# Nanobody designs against a glutaredoxin domain-containing protein

The target is a glutaredoxin domain-containing protein from Chloroflexota.

Target sequence: MTTESTDNLLIYTHPDCSFSSAAKMEYRRGRIPYTEIDLAKQPDQIPALLELTNGERITPVIVQDGVVTIGYKGGY

Starting nanobody, numbered sequentially along its chain: EVQLLESGGGEVQPGGSLRLSCAASGFTFSDYDMSWYRQAPGKQREWVSTIDSDGITLYAESVKGRFTISRDNAKNTLYLQMSSLRAEDTAVYYCATDKRKGYIQLIERPEKYWGQGTLVTVKP

Computed backbone of the complex, before any changes:
């Protein structure tokens, strides 16, 4: 098993976001476990997203080991 | 042409209240999310609060419970009611919109429109 912190991989998503879907597909293909926060199902998490993005309604937002990545492969 | 004009800033004592207004023109106000940002001296502009086109409100943790965002679509006006003001709330407050609808969009190059800002000073 790698020492990468895949157990800490958190992704904020929305069902209408194709880049969110692409990120999840890549993680599944790589057998990388992740925790998803689907903002359509958990709208109470939207302020947390906005804190991470400084007010932008962007998905996906990927959090791993305290590192926040906004978007997936240059897209969102 | 999008225009946003903030007003209502001023000096206030700690614990005091102010109401900011933002008059909007040049776009269909009711269609878009509206936000307040603020910039303290020497700091980057930070998100404060958003109200979406359906009236759902969102707040940064630092202002939750003290600030209330609202909108009047008939008057094309955005409001920020500030109470329990603290020294750390001293900043220039900006009204903004990015013409993005909803929370999740395909990638696009957002063009954010800003007002000129209104200064809020909470006296020491």
């Amino acid at each position: 098993m790698t020492t990468e912190s895949t157990d800490n991989l958190l992704i904020y998503t929305h069902p209408d976001c194709s880049f969110s879907s692409a990120a999840k597909m890549e993680y599944r293909r790589g057998r990388i476990p992740y925790t998803e926060i689907d903002l359509a199902k958990q709208p109470d998490q939207i302020p947390a997203l906005l804190e991470l993005t400084n007010g932008e309604r962007i998905t996906p937002v990927i959090v791993q080991d305290g590192v926040v990545t906004i978007g997936y492969k240059g897209g969102y | 042409e999008v225009q946003l004009l903030e007003s209502g800033g001023g000096e206030v004592q700690p614990g005091g209240s102010l109401r900011l207004s933002c008059a909007a023109s040049g776009f269909t106000f009711s269609d878009y999310d509206m936000s307040w940002y603020r910039q303290a001296p020497g700091k980057q502009r930070e998100w404060v609060s958003t109200i979406d086109s359906d009236g759902i409100t969102l707040y940064a943790e630092s202002v939750k419970g003290r600030f209330t965002i609202s909108r009047d679509n008939a008057k094309n006006t955005l409001y920020l009611q500030m109470s329990s003001l603290r020294a750390e709330d001293t900043a220039v407050y900006y009204c903004a919109t990015d013409k993005r609808k909803g929370y999740i969009q395909l990638i696009e190059r957002p063009e954010k429109y800003w007002g000129q800002g209104t200064l809020v000073t909470v006296k020491p």

All structures and binding outcomes here are computed predictions, and none has been measured.

## The CDR1 and CDR3 loops

Does combining D33E, Y103E and I104A raise predicted binding? It doesn't; binding is flat, and the starting nanobody remains the running best. The changes lengthen an acid in CDR1 and replace two bulky CDR3 side chains, but neither design has a reliable placement on the target, so contacts cannot explain the result.

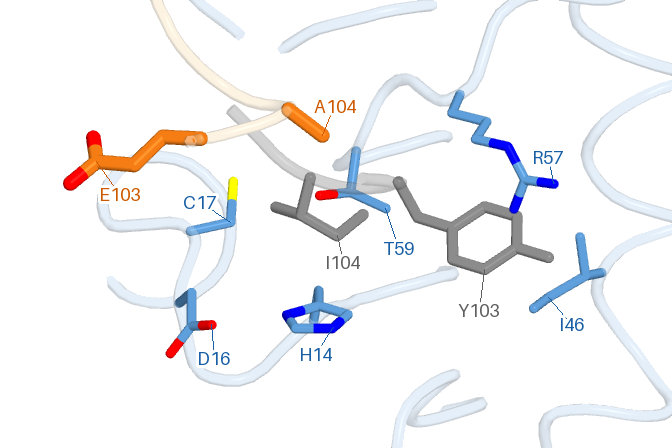
I104A and Y103E near target H14, R57 and T59, with old side chains gray, new ones orange and target residues blue. Here and below, any dashes link polar atoms that lie close in one sampled model; the text goes by what most predictions agree on, which may be fewer bonds.

Is D33S with I104V positive, negative or null for predicted affinity? Negative, most likely, so the pair is dropped. The binder loses a charge in CDR1 and a methyl group in CDR3. Its placement is still uncertain, and this design cannot separate the two effects.

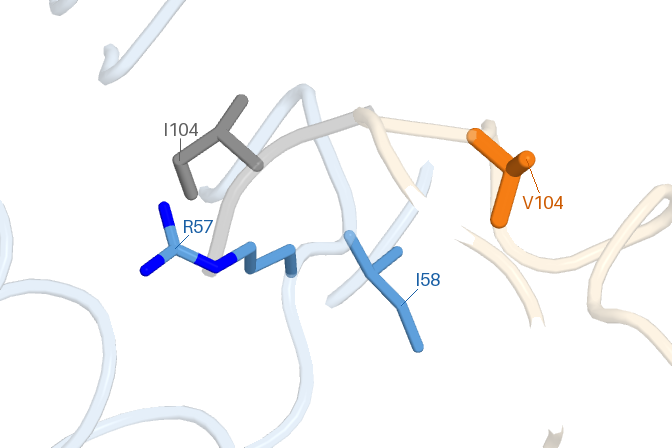
I104V near target R57 and I58, with the old binder laid onto the new pose.

Is modelled binding preserved, improved or reduced following D33S alone? Reduced. Replacing the aspartate is enough to do harm, which suggests that its charge matters, although there is no dependable structure to show a partner. The binder keeps D33.

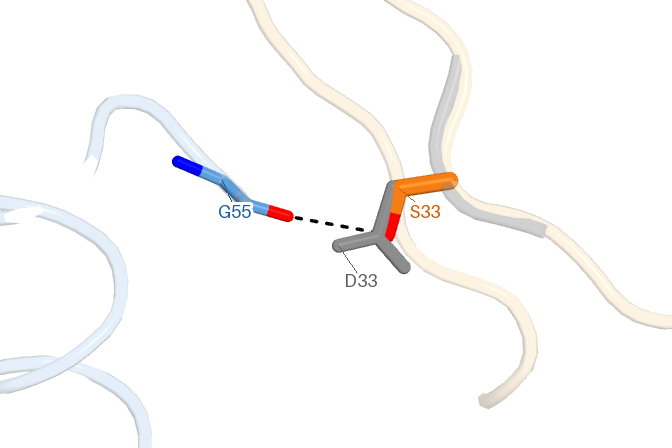
D33S near target G55, with the old binder laid onto the new pose.

How would D98Y, Y103W and I107R together change engagement with the target? They strengthen predicted engagement, and this design becomes the running best. A credible pose now appears, with all three CDR3 residues in contact. Binder W103 hydrogen-bonds to target H14 and nestles among the target's H14, L39, I46, L49, R57, I58 and T59. Binder Y98 rests against target E56 and hydrogen-bonds to it, while binder R107 hydrogen-bonds to the backbone of target G74. Tryptophan's broad ring and NH group seem well suited to a largely hydrophobic pocket containing a histidine, but the gain belongs to the three changes jointly.

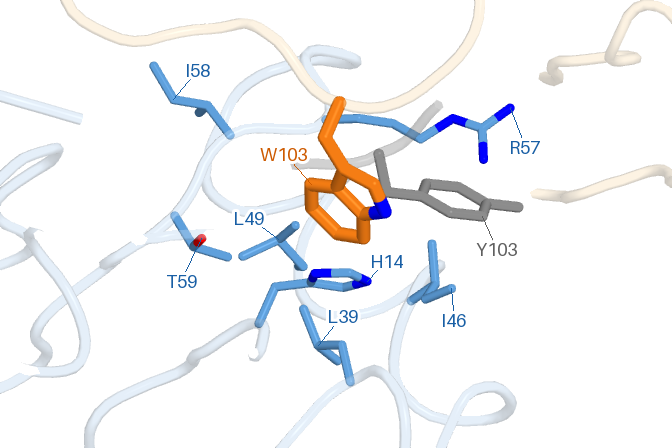
Y103W among target H14, L39, I46, L49, R57, I58 and T59.

Would ordering Y98H give a better binder than the running best? No, an equivalent one is predicted, so Y98 stays. Histidine keeps the hydrogen bond to target E56 but loses the packing. The salt bridge to that glutamate passes from binder R109 to K112, perhaps an even trade.

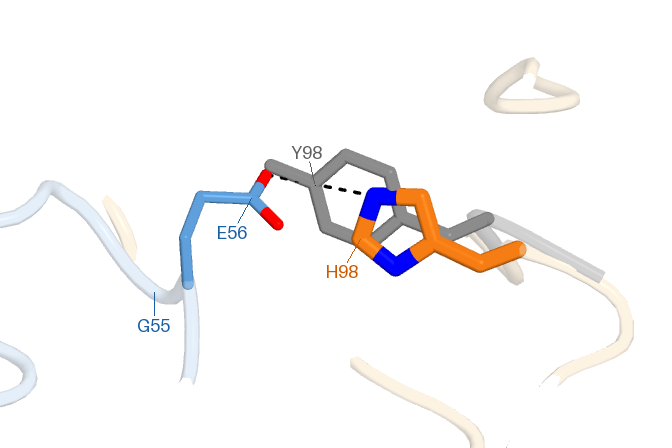
Y98H beside target G55 and E56.

## CDR2 and the flanks of CDR3

With L58T, I104F and L106R, does the binder become less sticky toward the target? No, it is predicted to be about equally sticky, and the changes are set aside. In CDR2, T58 keeps target P47 and L50 but loses I46, and binder W47 loses contact with target P47. In CDR3, F104 adds packing against target E56 and R57 and a backbone hydrogen bond with target T59. Binder R106 exchanges contact with target Y76 for a hydrogen bond to the backbone of target I70. These gains and losses may cancel.

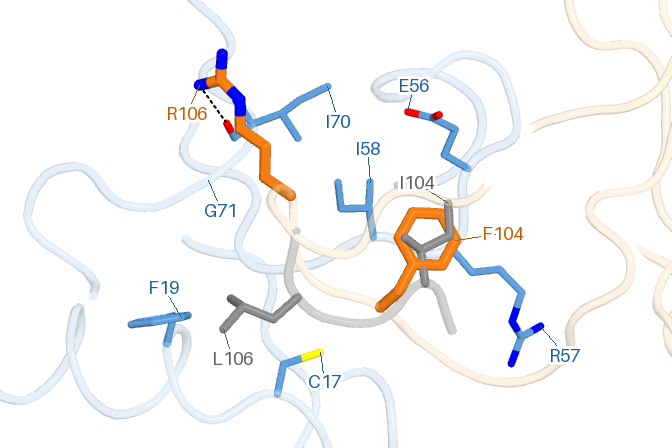
I104F and L106R near target F19, E56, R57, I58 and I70.

Does L58W raise predicted binding? It does, and W58 joins the running best. Leucine already lies against I46, P47 and L50 on a target helix, and tryptophan keeps these while reaching target R57. The larger ring probably covers more surface, enough to outweigh a lost salt bridge between binder D52 and target R57.

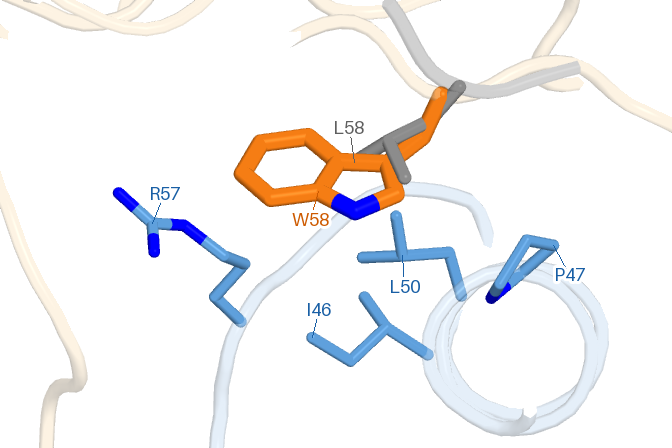
L58W against target I46, P47, L50 and R57.

How does Y98K rate for predicted affinity: positive, negative or null? Null, most likely, and it is not kept. Lysine still lies against target E56 and replaces tyrosine's hydrogen bond with a salt bridge, while binder K112 forms another to the same residue. Such charge pairs may barely repay the cost of shedding water.

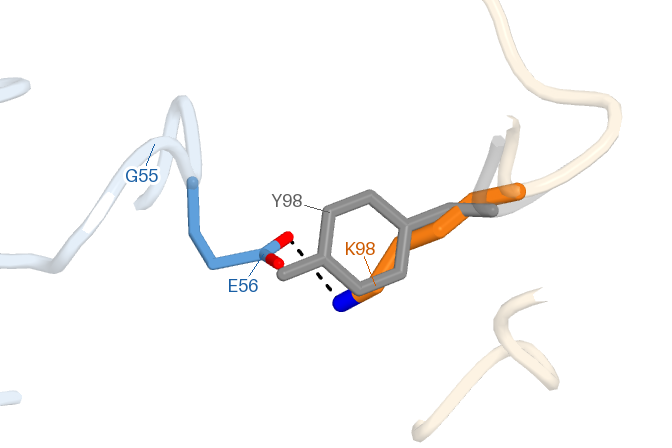
Y98K beside target G55 and E56.

Is computed binding preserved, improved or reduced following L106R alone? Preserved, so the running best stands. Leucine's packing against target I58, G71 and G75 gives way to a hydrogen bond between the backbones of binder R106 and target Y76. The two arrangements appear to be worth about the same.

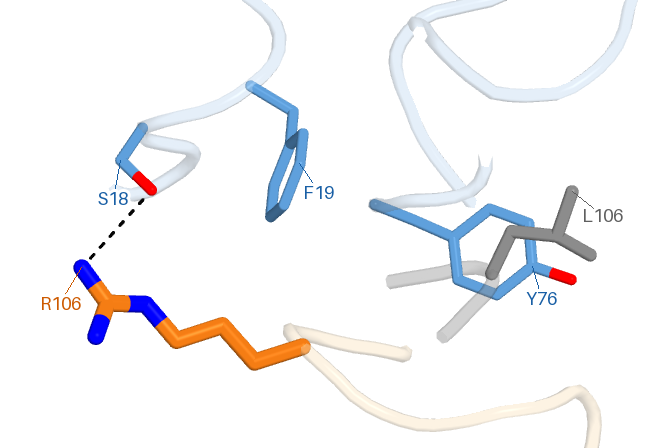
L106R near target S18, F19 and Y76, with the old binder laid onto the new pose.

## CDR1 and the edge of CDR2

How would D33A change the binder's engagement? It weakens predicted engagement and is discarded. Binder D33 forms a salt bridge with target R57, which alanine only grazes. A new backbone hydrogen bond from binder K101 to that arginine apparently cannot replace the charge pair.

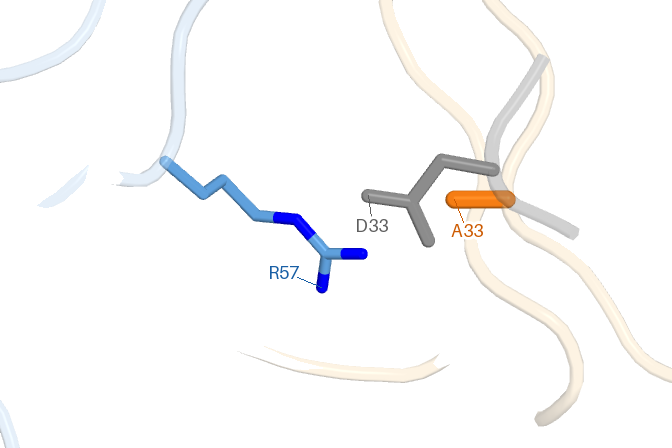
D33A beside target R57.

Would ordering D33F give a better binder? No, the prediction is a worse one, so D33 stays. Phenylalanine lies against target R57, but the salt bridge is gone and binder W58 no longer reaches that arginine. New contacts from binder G102, L106 and K112 to target R57, Y76 and E56, respectively, do not rescue the design. Serine, alanine and phenylalanine all fall short, suggesting that this position needs negative charge more than bulk.

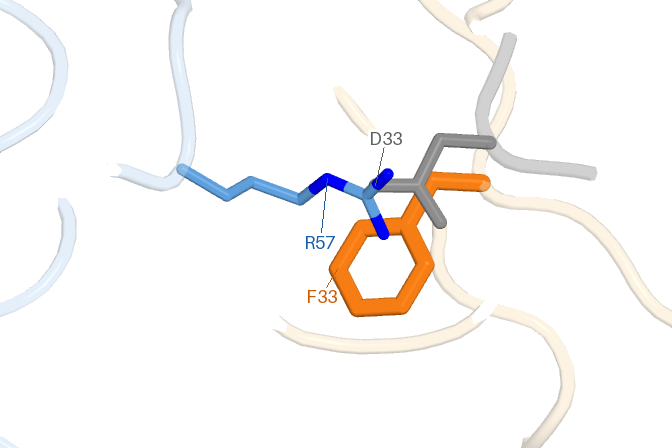
D33F beside target R57.

With Y59R, does the binder become less sticky? No, it is expected to be equally sticky, and Y59 is retained. Either side chain at this CDR2 position only brushes target P47, so there is probably little to gain or lose.

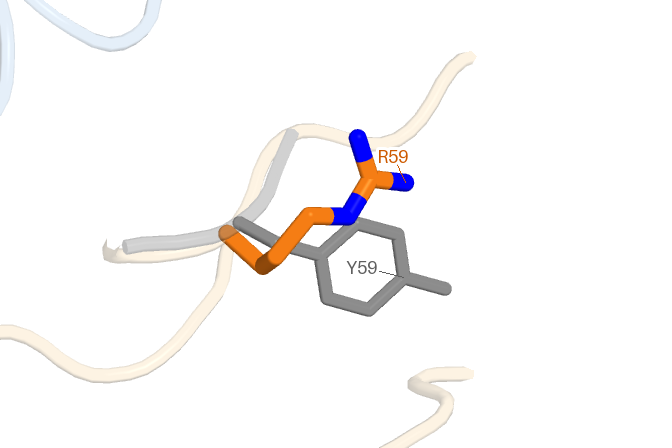
Y59R, with no target residue close enough to be drawn.

## The target's loops and helix

Does Q105W with R109L raise predicted binding? It doesn't; binding is flat, and neither change is kept. Binder Q105 only skims the target, whereas W105 settles against target H14, D16 and C17. Binder L109 lies against target I58 and Y76, and binder K112 takes over the salt bridge to target E56. However, binder W103 loses its hydrogen bond to target H14 and binder L106 leaves target I58, which may offset the added packing.

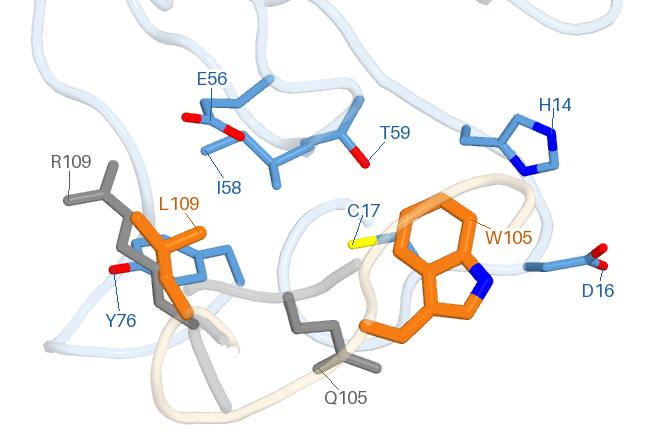
Q105W and R109L near target H14, D16, C17, E56, I58 and Y76.

Is L106I positive, negative or null for modelled affinity? Null, most likely, leaving the running best unchanged. Isoleucine keeps leucine's contacts with target I58, G71 and G75 and adds target F19, while binder R109 gains contact with target I58. The additions seem too minor to distinguish two similar hydrophobic residues.

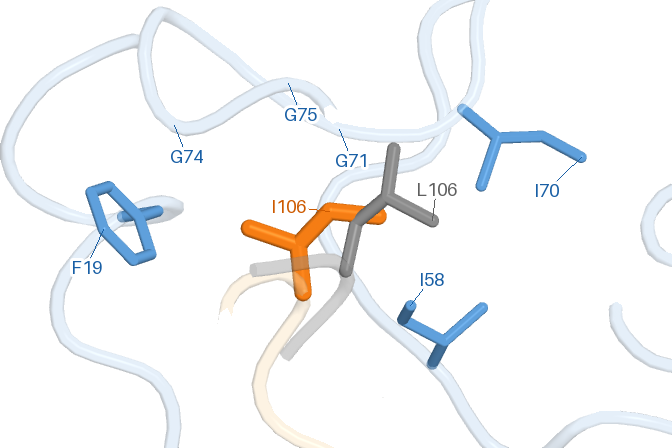
L106I near target F19, I58, G71 and G75.

Is predicted binding preserved, improved or reduced following W58E? Reduced, so the binder keeps W58. Glutamate still touches target I46, P47 and L50, but loses target R57 despite their opposite charges. A carboxylate is probably a poor match for this hydrophobic helix face, and it covers less surface than tryptophan.

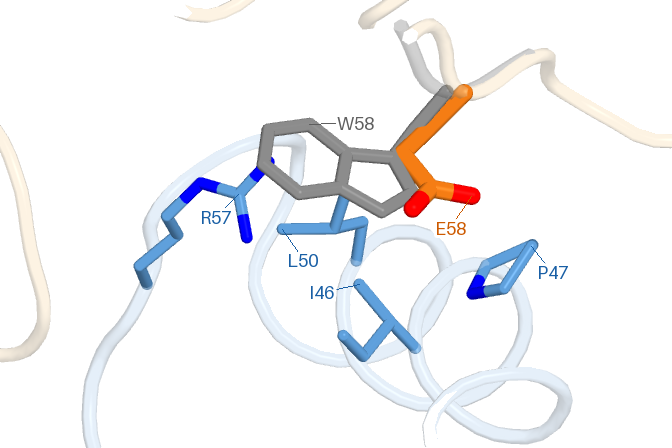
W58E against target I46, P47, L50 and R57.

## CDR3 along the target's loops and C-terminus

How would Y98L with I104L change engagement? They leave predicted engagement about the same and are not adopted. Binder L104 reproduces isoleucine's backbone hydrogen bond with target R57 and its packing against target I58. Binder L98 loses tyrosine's hydrogen bond and hardly reaches target E56. Together with the histidine and lysine designs, this suggests that position 98 contributes little.

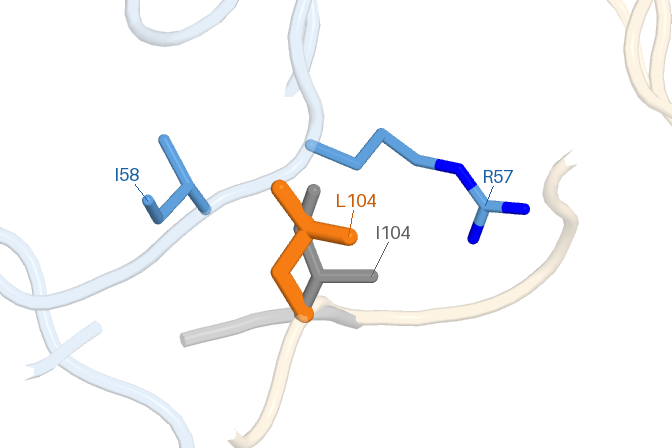
I104L beside target R57 and I58.

Would ordering Y98D with L106G give a better binder? Yes, a better one is predicted, and it becomes the running best. Binder D98, the starting residue again, gives up target E56 and makes no lasting contact. Binder G106 trades leucine's packing for a backbone hydrogen bond with target Y76. Nearby, binder I104 gains contact with target E56, binder R109 with target I58, and binder R107 hydrogen-bonds to the backbone of target K73.

L106R makes the same bond to target Y76 without benefit, so that bond alone is an unlikely explanation. Glycine's flexibility may let the whole loop settle more closely, though neither change is tested alone.

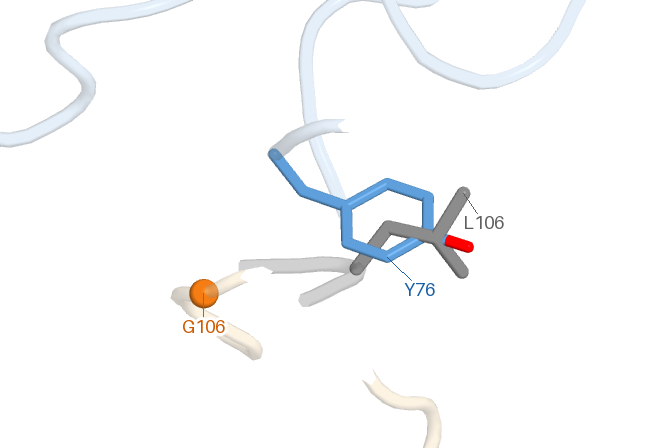
L106G beside target Y76, with the old binder laid onto the new pose.

With G106M, E108D and R109K, does the binder become less sticky? Yes, it is predicted to be less sticky, and the changes are dropped. Binder M106 lies against target I58, I70, G71 and Y76 but loses glycine's backbone hydrogen bond. Binder K109 only grazes target Y76, giving up arginine's packing and its salt bridge to target E56, while binder D108 loses an already faint contact with target Y76. Binder I104 and R107 also let go of target E56 and K73, respectively. The loop seems to sit less well, but no single change can be blamed.

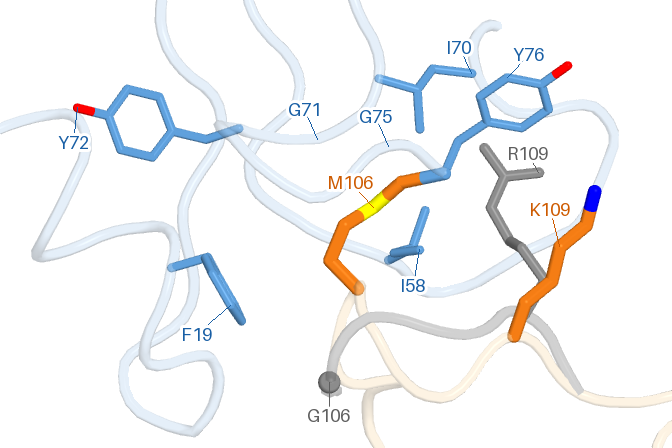
G106M and R109K near target I58, I70, G71 and Y76, with the old binder laid onto the new pose.

Does W103D with G106I raise predicted binding? It doesn't; it lowers it sharply, and the running best stands. Binder D103 loses tryptophan's whole pocket and its hydrogen bond to target H14, keeping only a glancing contact with target R57. Binder I106 loses the backbone bond to target Y76, and binder I104 loses its hold on target E56, R57 and I58. A small acid in place of a large aromatic anchor is a plausible cause, although G106I may contribute.

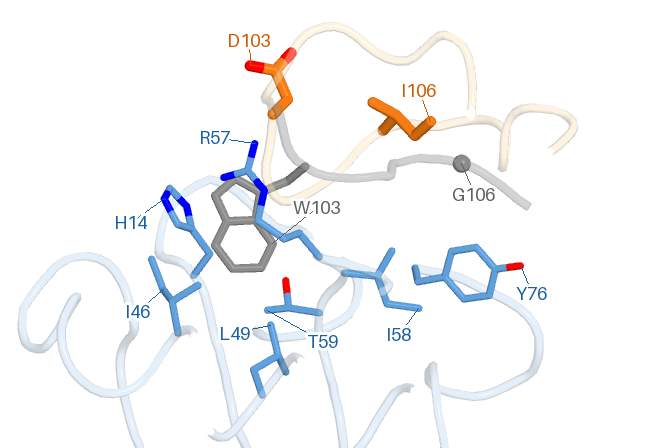
W103D and G106I near target H14, I46, L49, R57, I58 and Y76.

## The whole interface

The best design overall comes from the Y98D and L106G step, and differs from the start by L58W, Y103W, L106G and I107R. It is predicted to bind far better than the start, with moderate confidence in the modelled interface.

Its sequence is: EVQLLESGGGEVQPGGSLRLSCAASGFTFSDYDMSWYRQAPGKQREWVSTIDSDGITWYAESVKGRFTISRDNAKNTLYLQMSSLRAEDTAVYYCATDKRKGWIQGRERPEKYWGQGTLVTVKP

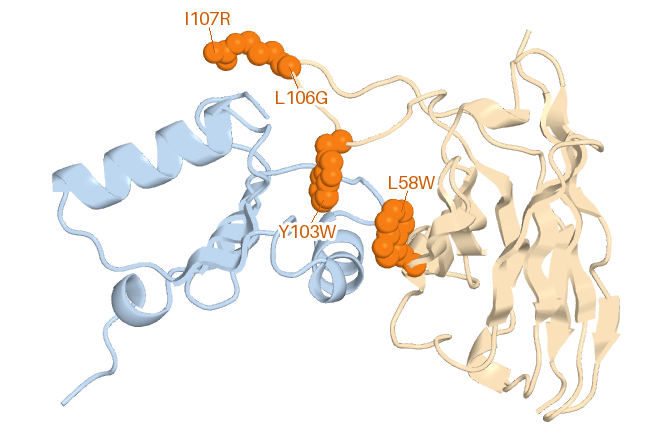
The final complex, with the target pale blue, the binder pale orange and side chains that differ from the start as orange spheres.

The predictions favor tryptophan at binder position 103, in the pocket around target H14, I46 and I58, and another at binder position 58, spanning the target helix and R57. They also favor aspartate at binder position 33 to pair with that arginine.

Along CDR3, the favored combination has a hydrophobic residue at 104 with its backbone bonded to target R57, glycine at 106 beside target Y76, R107 against target F19 and K73, and R109 paired with target E56. The binder's framework residues Y37, R45, W47 and E61 add contacts around target E51 and N54, though their importance is untested.

Binder positions 59 and 98 appear tolerant, and extra contacts alone often bring no predicted gain. The predictions argue against removing the acid at binder position 33, placing an acid at 58, or combining a bulky residue at 106 with the loss of binder W103 or R109.